Target, an archaeal PIN domain-containing protein: METHWVGNCEVNVVKVLVDTNFLLAPFSLGLDLFSELDRVIVAKYEVVVLDCVLRELKELARRGGKIGRMARSALELVDRANVKFCSFSCGGVDESILNYAKKVERCVVATNDRELRRKLREAGVAVVFLRQEDHLALDGEVL

Starting design, a 68-residue minibinder: DELERYLRRFRRIARRARRRGTAVGRRFLLYFDIFVIALAQGDAELSRVMVRLLKRAARELRAEEAAQ

Backbone model:
């Protein structure tokens, strides 16, 4: 039996949807976001940034002080990393994340917001979250 | 100074990462670029955070190289 789909799978890429605070973590905590995602998501994945998240990050980047500096660094990260951008909006940022994740197959959401995590898990969406400001953990399964 | 020594060290590693062309190498290069920007802006606090990140990323690159 030598049946191969060209390239292993046609489109079998997990969509990792990140919120704004996850994009700040490398610069606030020294967390290697991509190394940690590789560790907890044992599948091929791509990072997705909704345009509402990008707008929120740009708004933060206009501020002075530490938060502004971290946000500008996060914008550099987004600009230089091979992330996917998606124009999707449904109310506020949290609502947009939740509704995107419910509509897209093989979606995982990276968020530290406990209420958003609860809603995502109730919807059957796996969540990557930050444990003890130190490492990432996965709540749920990536199928 | 300490940050200048790290810059020289990470620049050498960045050249290796660029030649390898792997995902781990590209992540190192991404953090390296941000480190250079932080240094140019005189942001010592961010520069030191980036040193911690780059040390971790360098270890991952070395582990990848050793596995080849």
């Amino acid at each position: 039996m030598e049946t191969h789909w060209v390239g292993n799978c046609e489109v079998n890429v997990v969509k990792v949807l990140v919120d704004t605070n996850f994009l700040l973590a490398p610069f606030s905590l020294g967390l290697d976001l991509f190394s940690e995602l590789d560790r907890v998501i044992v599948a091929k994945y791509e990072v997705v940034v909704l345009d509402c998240v990008l707008r929120e990050l740009k708004e933060l980047a206009r501020r002075g002080g530490k938060i502004g500096r971290m946000a500008r660094s996060a914008l550099e990260l987004v600009d230089r990393a091979n992330v996917k951008f998606c124009s999707f909006s449904c109310g506020g940022v949290d609502e947009s994340i939740l509704n995107y994740a419910k509509k897209v197959e093989r979606c995982v959401v990276a968020t530290n917001d406990r209420e958003l995590r609860r809603k995502l898990r109730e919807a059957g969406v796996a969540v990557v979250f930050l444990r003890q400001e130190d490492h990432l953990a996965l709540d749920g399964e990536v199928l | 100074d300490e940050l200048e020594r790290y810059l020289r060290r990470f620049r050498r590693i960045a050249r290796r990462a660029r030649r390898r062309g792997t995902a781990v190498g590209r992540r190192f290069l991404l953090y390296f670029d941000i480190f250079v920007i932080a240094l140019a802006q005189g942001d010592a606090e961010l520069s030191r955070v980036m040193v911690r990140l780059l040390k971790r990323a360098a270890r991952e690159l070395r582990a990848e190289e050793a596995a080849q």

The site is a mostly helical patch of the target. Its nonpolar middle includes P26, F27, L31, F34 and L77, bordered by acidic D32, D38 and E76 and basic K66, R69 and R80. The binder meets it with its second and third helices and the loop between them. All structures and effects described here come from computation, and none has been measured.

## Step 1: positions 23, 37 and 63

The substitutions are A to P at position 23, I to L at position 37 and A to E at position 63. Neither alanine has a steady target contact, and I37, on the second helix, only grazes target E76 and R80.

Following these changes, the complex is predicted to be less stable, and the starting design is kept. The variant has no reliable pose from which to read contacts. Proline may disturb the second helix, but its effect cannot be separated from the others.

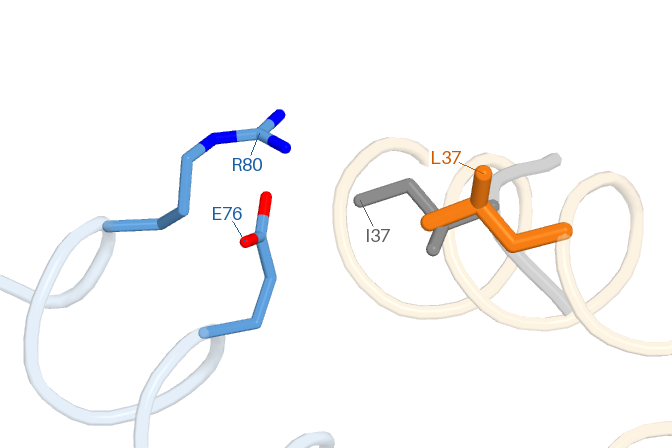
I to L at position 37 near target E76 and R80, with the old side chain gray, the new one orange and target residues blue. In every panel, a dashed line is a polar contact in that particular model; only those that persist from model to model count as bonds in the text.

## Step 2: positions 43 and 46

This step changes D to S at position 43 and L to M at position 46. D43, in the loop, forms a salt bridge with target R69, while L46, on the third helix, rests against target F27.

The calculations indicate that the pair is about neutral toward complex formation, and it is not carried forward. S43 only brushes target R69, while M46 lies against target R69 and M70. Either the salt bridge matters little or the flexible methionine makes up for its loss.

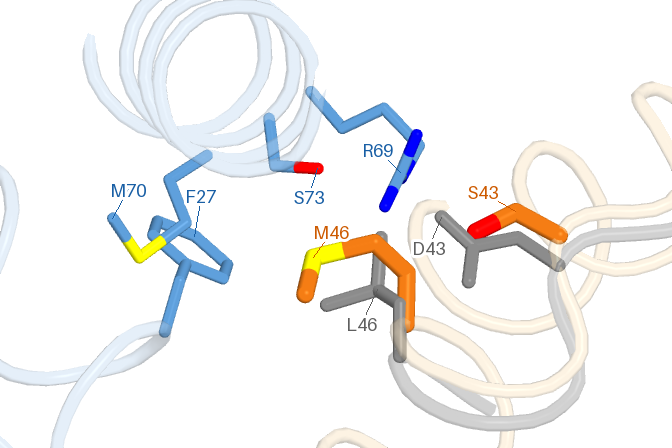
L to M at position 46 and D to S at position 43, with target F27, R69, M70 and S73.

## Step 3: positions 27, 45 and 52

The changes are R to I at position 27, E to D at position 45 and R to Y at position 52. R27, on the second helix, lies against target F34 and pairs with target D38. On the third helix, E45 pairs with target K66 and R69, and R52 skims target L29 and G30.

Predicted binding is much poorer, with no dependable pose, so the starting design stays. Isoleucine cannot form a salt bridge and aspartate has less reach than glutamate, so weakened charge pairing is a plausible cause.

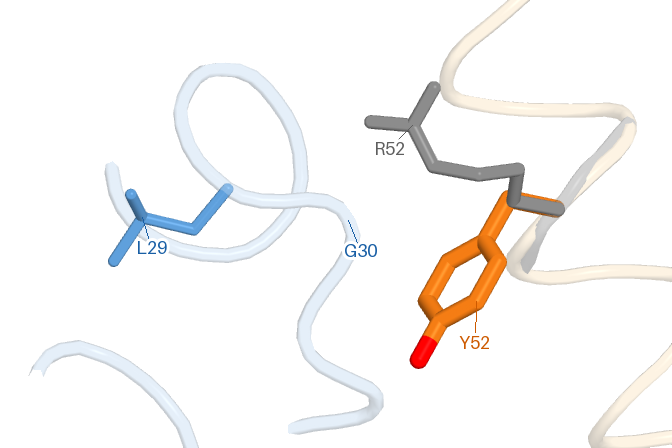
R to Y at position 52 near target L29 and G30, with the variant laid onto the earlier design's pose.

## Step 4: position 39

The single substitution is L to Y at position 39, on the second helix. L39 has no steady contact with the target.

With this change, the modelled complex is far more stable, and the variant becomes the best design so far. Y39 makes no steady target contact either. Elsewhere, binder R27 now reaches target S35, binder Y31 gains a hydrogen bond to the backbone of target L33, and binder E60 sits near the like charge of target D32. Tyrosine may act indirectly, by settling the binder's helices in a better arrangement.

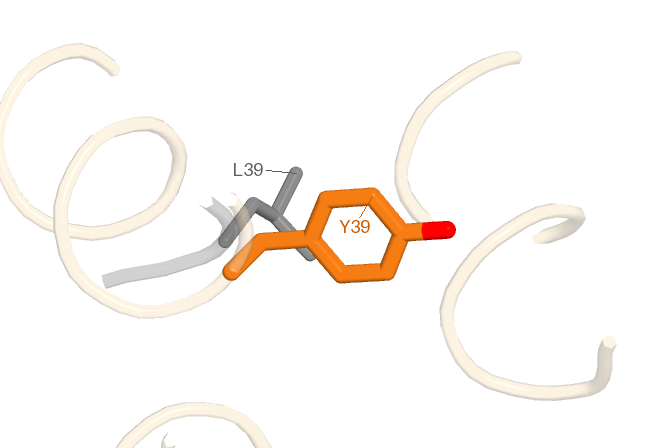
L to Y at position 39, with no target residue close enough to be drawn.

## Step 5: positions 34, 49 and 52

This step combines I to F at position 34, V to S at position 49 and R to F at position 52. I34, on the second helix, nestles among target F27, E76 and L77. V49, on the third, also meets target F27, and R52 lightly touches target L29 and G30.

The calculations indicate that the combination strongly disfavors complex formation, and it is dropped. No trustworthy pose emerges. Phenylalanine may crowd the space that isoleucine fills, while serine removes nonpolar surface beside target F27.

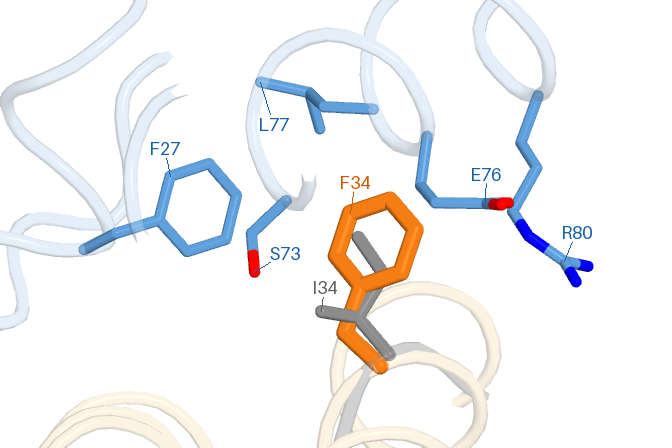
I to F at position 34 among target F27, S73, E76, L77 and R80, with the variant laid onto the earlier design's pose.

## Step 6: positions 27, 31 and 46

The substitutions are R to A at position 27, Y to P at position 31 and L to K at position 46. R27 contacts target F34, S35 and D38. Y31, on the second helix, hydrogen bonds to target D32 and the backbone of target L33. L46 leans on target F27.

Expected binding is much poorer, the pose is uncertain, and the best design so far is unchanged. Any of these changes could contribute: alanine removes a salt bridge, proline tends to break a helix, and lysine puts charge beside an aromatic ring and near the target's basic edge.

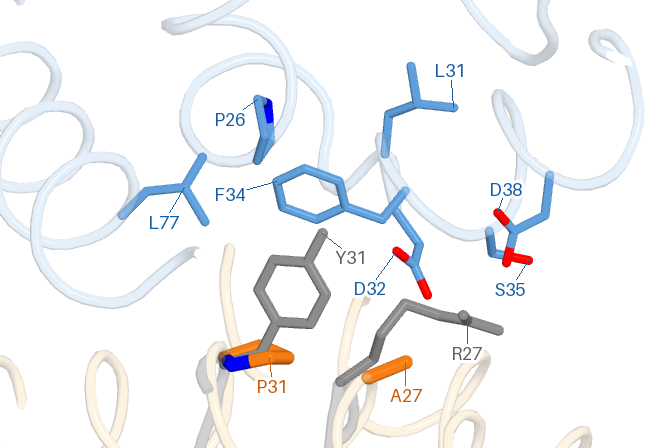
Y to P at position 31 and R to A at position 27, laid onto the earlier design's pose, with target P26, L31, D32, F34, S35, D38 and L77.

## Step 7: position 31

Here the only change is Y to L at position 31. The tyrosine lies against target D32 and hydrogen bonds to it and to the backbone of target L33.

Following this substitution, the complex is predicted to be far less stable, and Y31 is retained. The variant cannot be placed on the target with confidence. Leucine suits a helix but lacks the ring and hydroxyl, so the tyrosine's shape, hydrogen bonding or both appear essential.

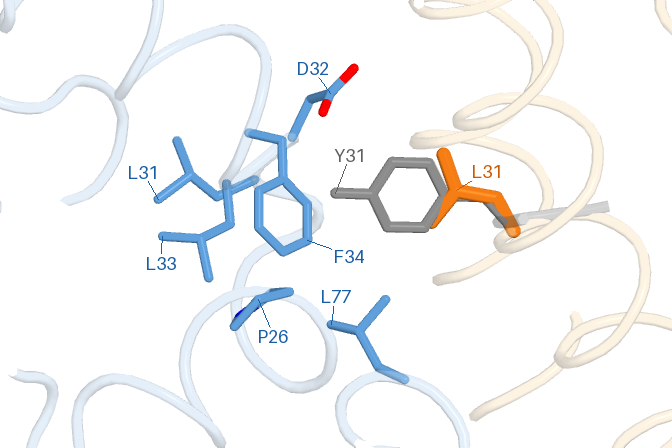
Y to L at position 31, with target P26, L31, D32, L33, F34 and L77.

## Step 8: positions 6, 44 and 60

The changes are Y to N at position 6, A to P at position 44 and E to R at position 60. Y6, on the first helix, and A44, at the start of the third, have no steady target contacts. E60, later in the third helix, hydrogen bonds to target S35 and sits near acidic target D32.

The calculations indicate that the set favors complex formation, and all three enter the best design so far. R60 forms salt bridges with target D32 and E36 and rests against target S35, while N6 and P44 make no steady contact. Replacing repulsion with attraction may help, as may proline, which often suits a helix's first turn. The individual contributions are unresolved.

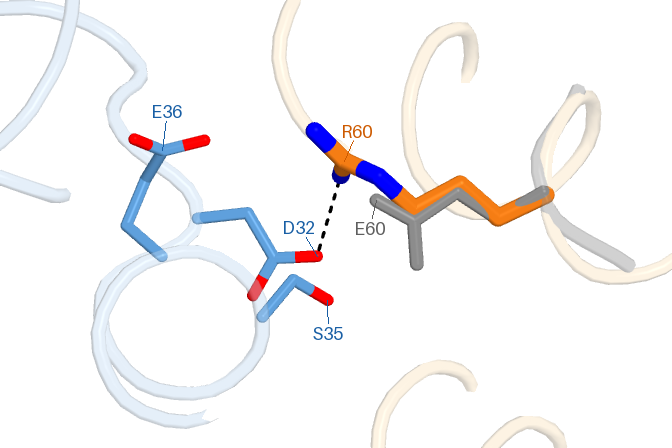
E to R at position 60, with target D32, S35 and E36.

## Step 9: positions 38 and 60

This step makes A to L at position 38 and R to E at position 60. A38, on the second helix, has no steady target contact, and R60 pairs with target D32 and E36.

Predicted binding improves, and both substitutions are carried forward. L38 just reaches target S73, and E60 regains its hydrogen bond to target S35 along with its closeness to target D32. Binder L30 adds target A81, Y31 adds target P26, and L46 moves from target F27 to R69. Leucine may adjust how the helices sit, though it is not tested alone. The salt bridges from position 60 are evidently not required.

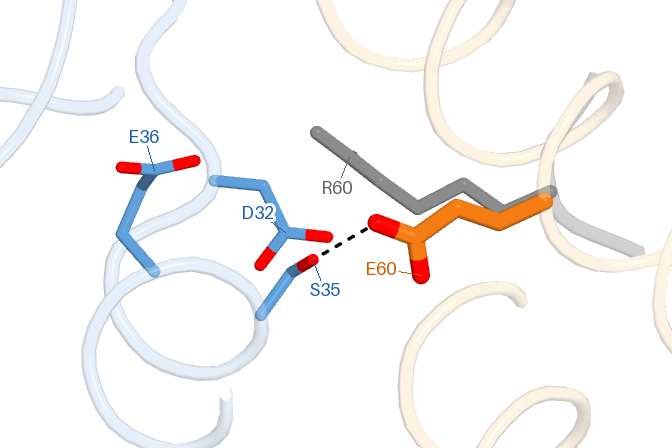
R to E at position 60, with target D32, S35 and E36.

## Step 10: position 52

The substitution is R to M at position 52, where the arginine now only grazes target L29.

After this change, the modelled complex is about equally stable, so R52 stays. Methionine grazes the same residue, suggesting that this peripheral position has little need for a charge.

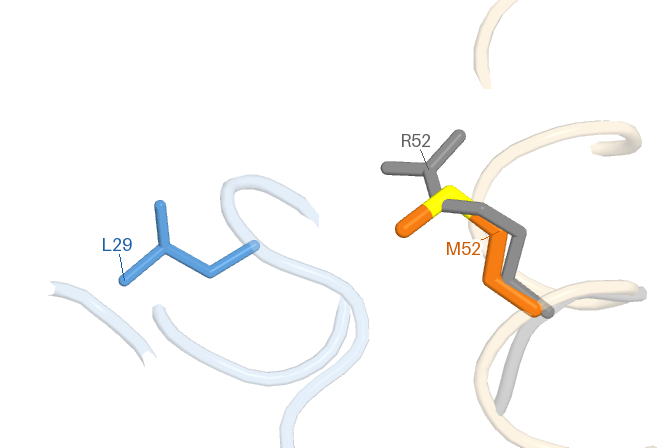
R to M at position 52, beside target L29.

## Step 11: position 49

The change is V to S at position 49. The valine sits against target F27.

The calculations indicate that serine disfavors complex formation, and V49 is kept. S49 hydrogen bonds to the backbone of target F27, and binder R27 gains a salt bridge with target D32. These polar gains apparently do not repay the lost nonpolar packing.

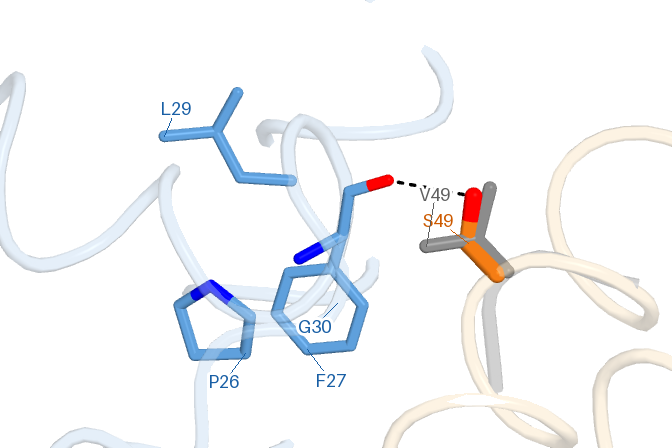
V to S at position 49, with target P26, F27, L29 and G30.

## Step 12: positions 30 and 45

The substitutions are L to Q at position 30 and E to S at position 45. L30, on the second helix, fits among target F34, L77, R80 and A81. E45 forms salt bridges with target K66 and R69.

Expected binding is much poorer, and neither change is kept. Q30 lies against target R80 and hydrogen bonds to its backbone, but leaves the other partners. S45 hardly reaches target K66. Binder Y31 also loses target P26, and E60 loses target S35. Lost hydrophobic packing and lost charge pairing could each account for the decline.

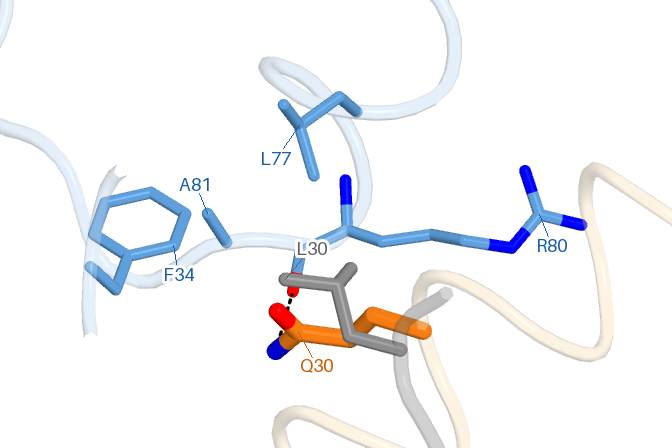
L to Q at position 30, with target F34, L77, R80 and A81.

## Step 13: positions 27 and 43

This step changes R to E at position 27 and D to M at position 43. R27 contacts target F34 and S35 and pairs with target D38, while D43 pairs with target R69.

Following these substitutions, the complex is predicted to be far less stable, and they are dropped. No reliable pose is found. Glutamate facing acidic target D38 is the likelier problem, since losing the D43 salt bridge was tolerated in step 2, although methionine may have its own cost.

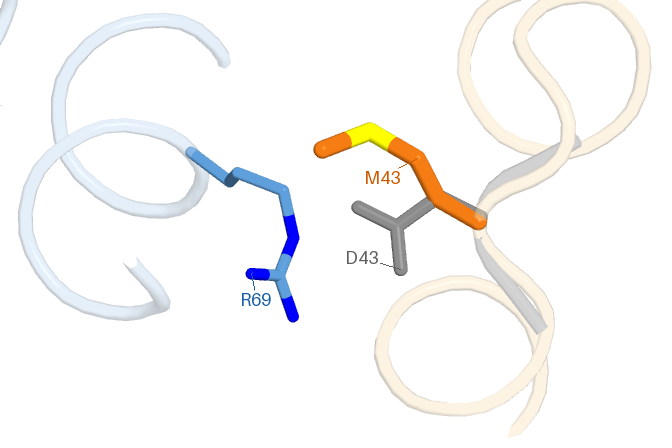
D to M at position 43 near target R69, with the variant laid onto the earlier design's pose.

## Step 14: positions 26 and 38

The changes, both on the second helix, are R to E at position 26 and L to A at position 38. R26 has no steady target contact, and L38 brushes target S73.

The calculations indicate that the pair strongly disfavors complex formation, so the best design so far stands. Neither new residue holds a target contact. The shifts of step 9 reverse: binder L30 loses target A81, Y31 loses target P26, and L46 returns from target R69 to F27. This supports a positioning role for L38, though the charge reversal at position 26 may also matter.

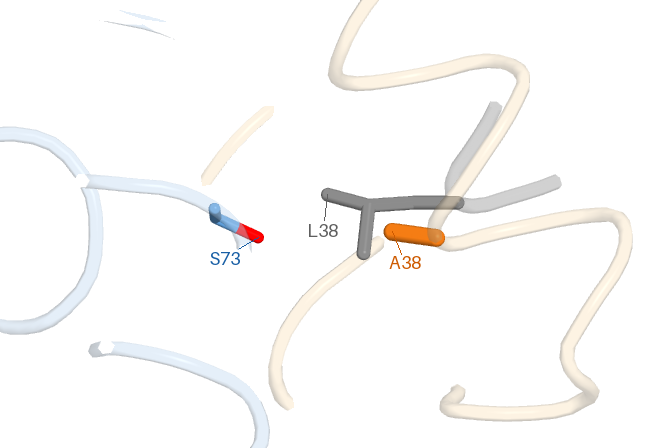
L to A at position 38, near target S73.

## Step 15: positions 27, 30 and 60

The substitutions are R to Q at position 27, L to Y at position 30 and E to Y at position 60. R27 contacts target F34, S35 and D38, L30 meets target F34, L77, R80 and A81, and E60 hydrogen bonds to target S35 near target D32.

Predicted binding is much poorer, and the set is not carried forward. Q27 keeps target F34 but offers target D38 a hydrogen bond in place of a salt bridge. Y30 loses target L77, and Y60 rests on target S35 without hydrogen bonding. Weaker charge pairing and a poorer fit at position 30 are plausible causes.

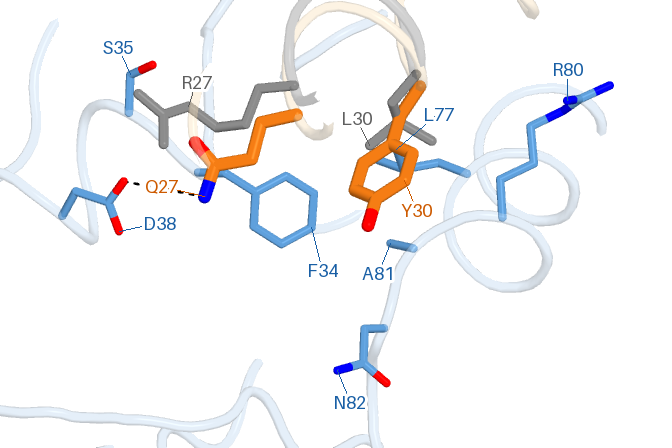
L to Y at position 30 and R to Q at position 27, with target F34, S35, D38, L77, R80, A81 and N82.

## Step 16: position 50

The change is M to L at position 50, on the third helix. The methionine lies against target F27.

With leucine, the modelled complex is about equally stable, and M50 is retained. L50 meets the same residue, so either nonpolar side chain seems adequate.

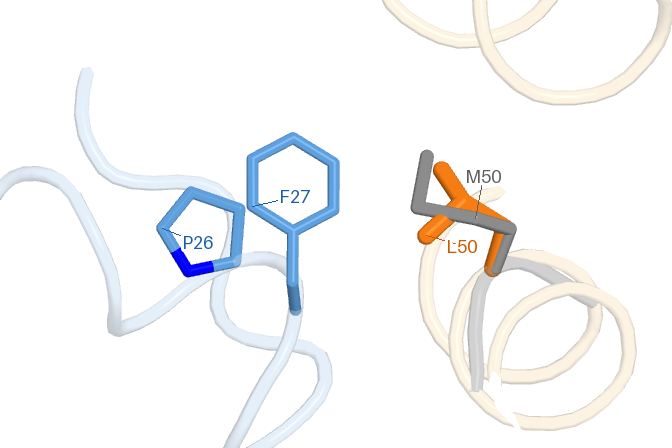
M to L at position 50, with target P26 and F27.

## The resulting design

The best design overall comes from step 9: DELERNLRRFRRIARRARRRGTAVGRRFLLYFDIFVILYAQGDPELSRVMVRLLKRAARELRAEEAAQ

It differs from the start by Y to N at position 6, A to L at position 38, L to Y at position 39 and A to P at position 44. Its interface is modelled with confidence, and its predicted binding is far better than that of the starting design.

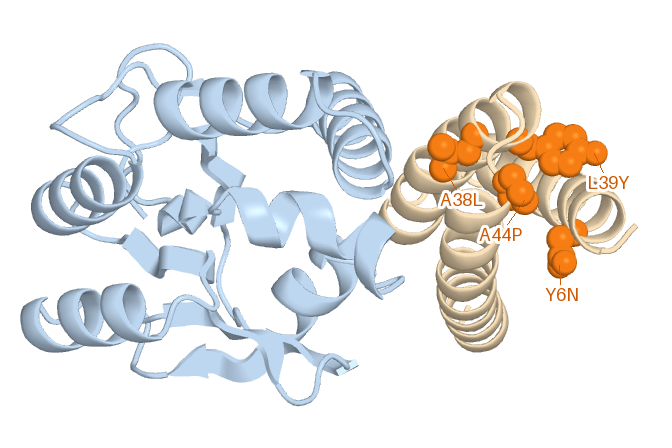
The whole final complex, with the target pale blue, the binder pale orange and the side chains that differ from the start as orange spheres.

## What this target wants

The predictions favor a nonpolar center: binder L30 against target F34, L77 and A81, I34 between target F27 and L77, V49 and M or L at position 50 against target F27, and L53 against target P26 and L31. They strongly favor tyrosine at position 31, hydrogen bonded to target D32 and the backbone of target L33. Away from the main contacts, they favor Y39 and, less certainly, L38, probably for how these position the helices.

At the rim, the favored design pairs binder R27 with target D38, D33 with target R80, and D43 and E45 with the basic edge at target K66 and R69. Every variant lacking R27 or E45 is predicted to bind much more poorly, though each carries other changes. Position 52 accepts methionine, and the favored designs include either charge at position 60.

The predictions argue against replacing Y31 with leucine and against trading nonpolar packing for a hydrogen bond at position 49. With less certainty, they also disfavor polar or aromatic residues at position 30, extra bulk at position 34 and proline in the second helix.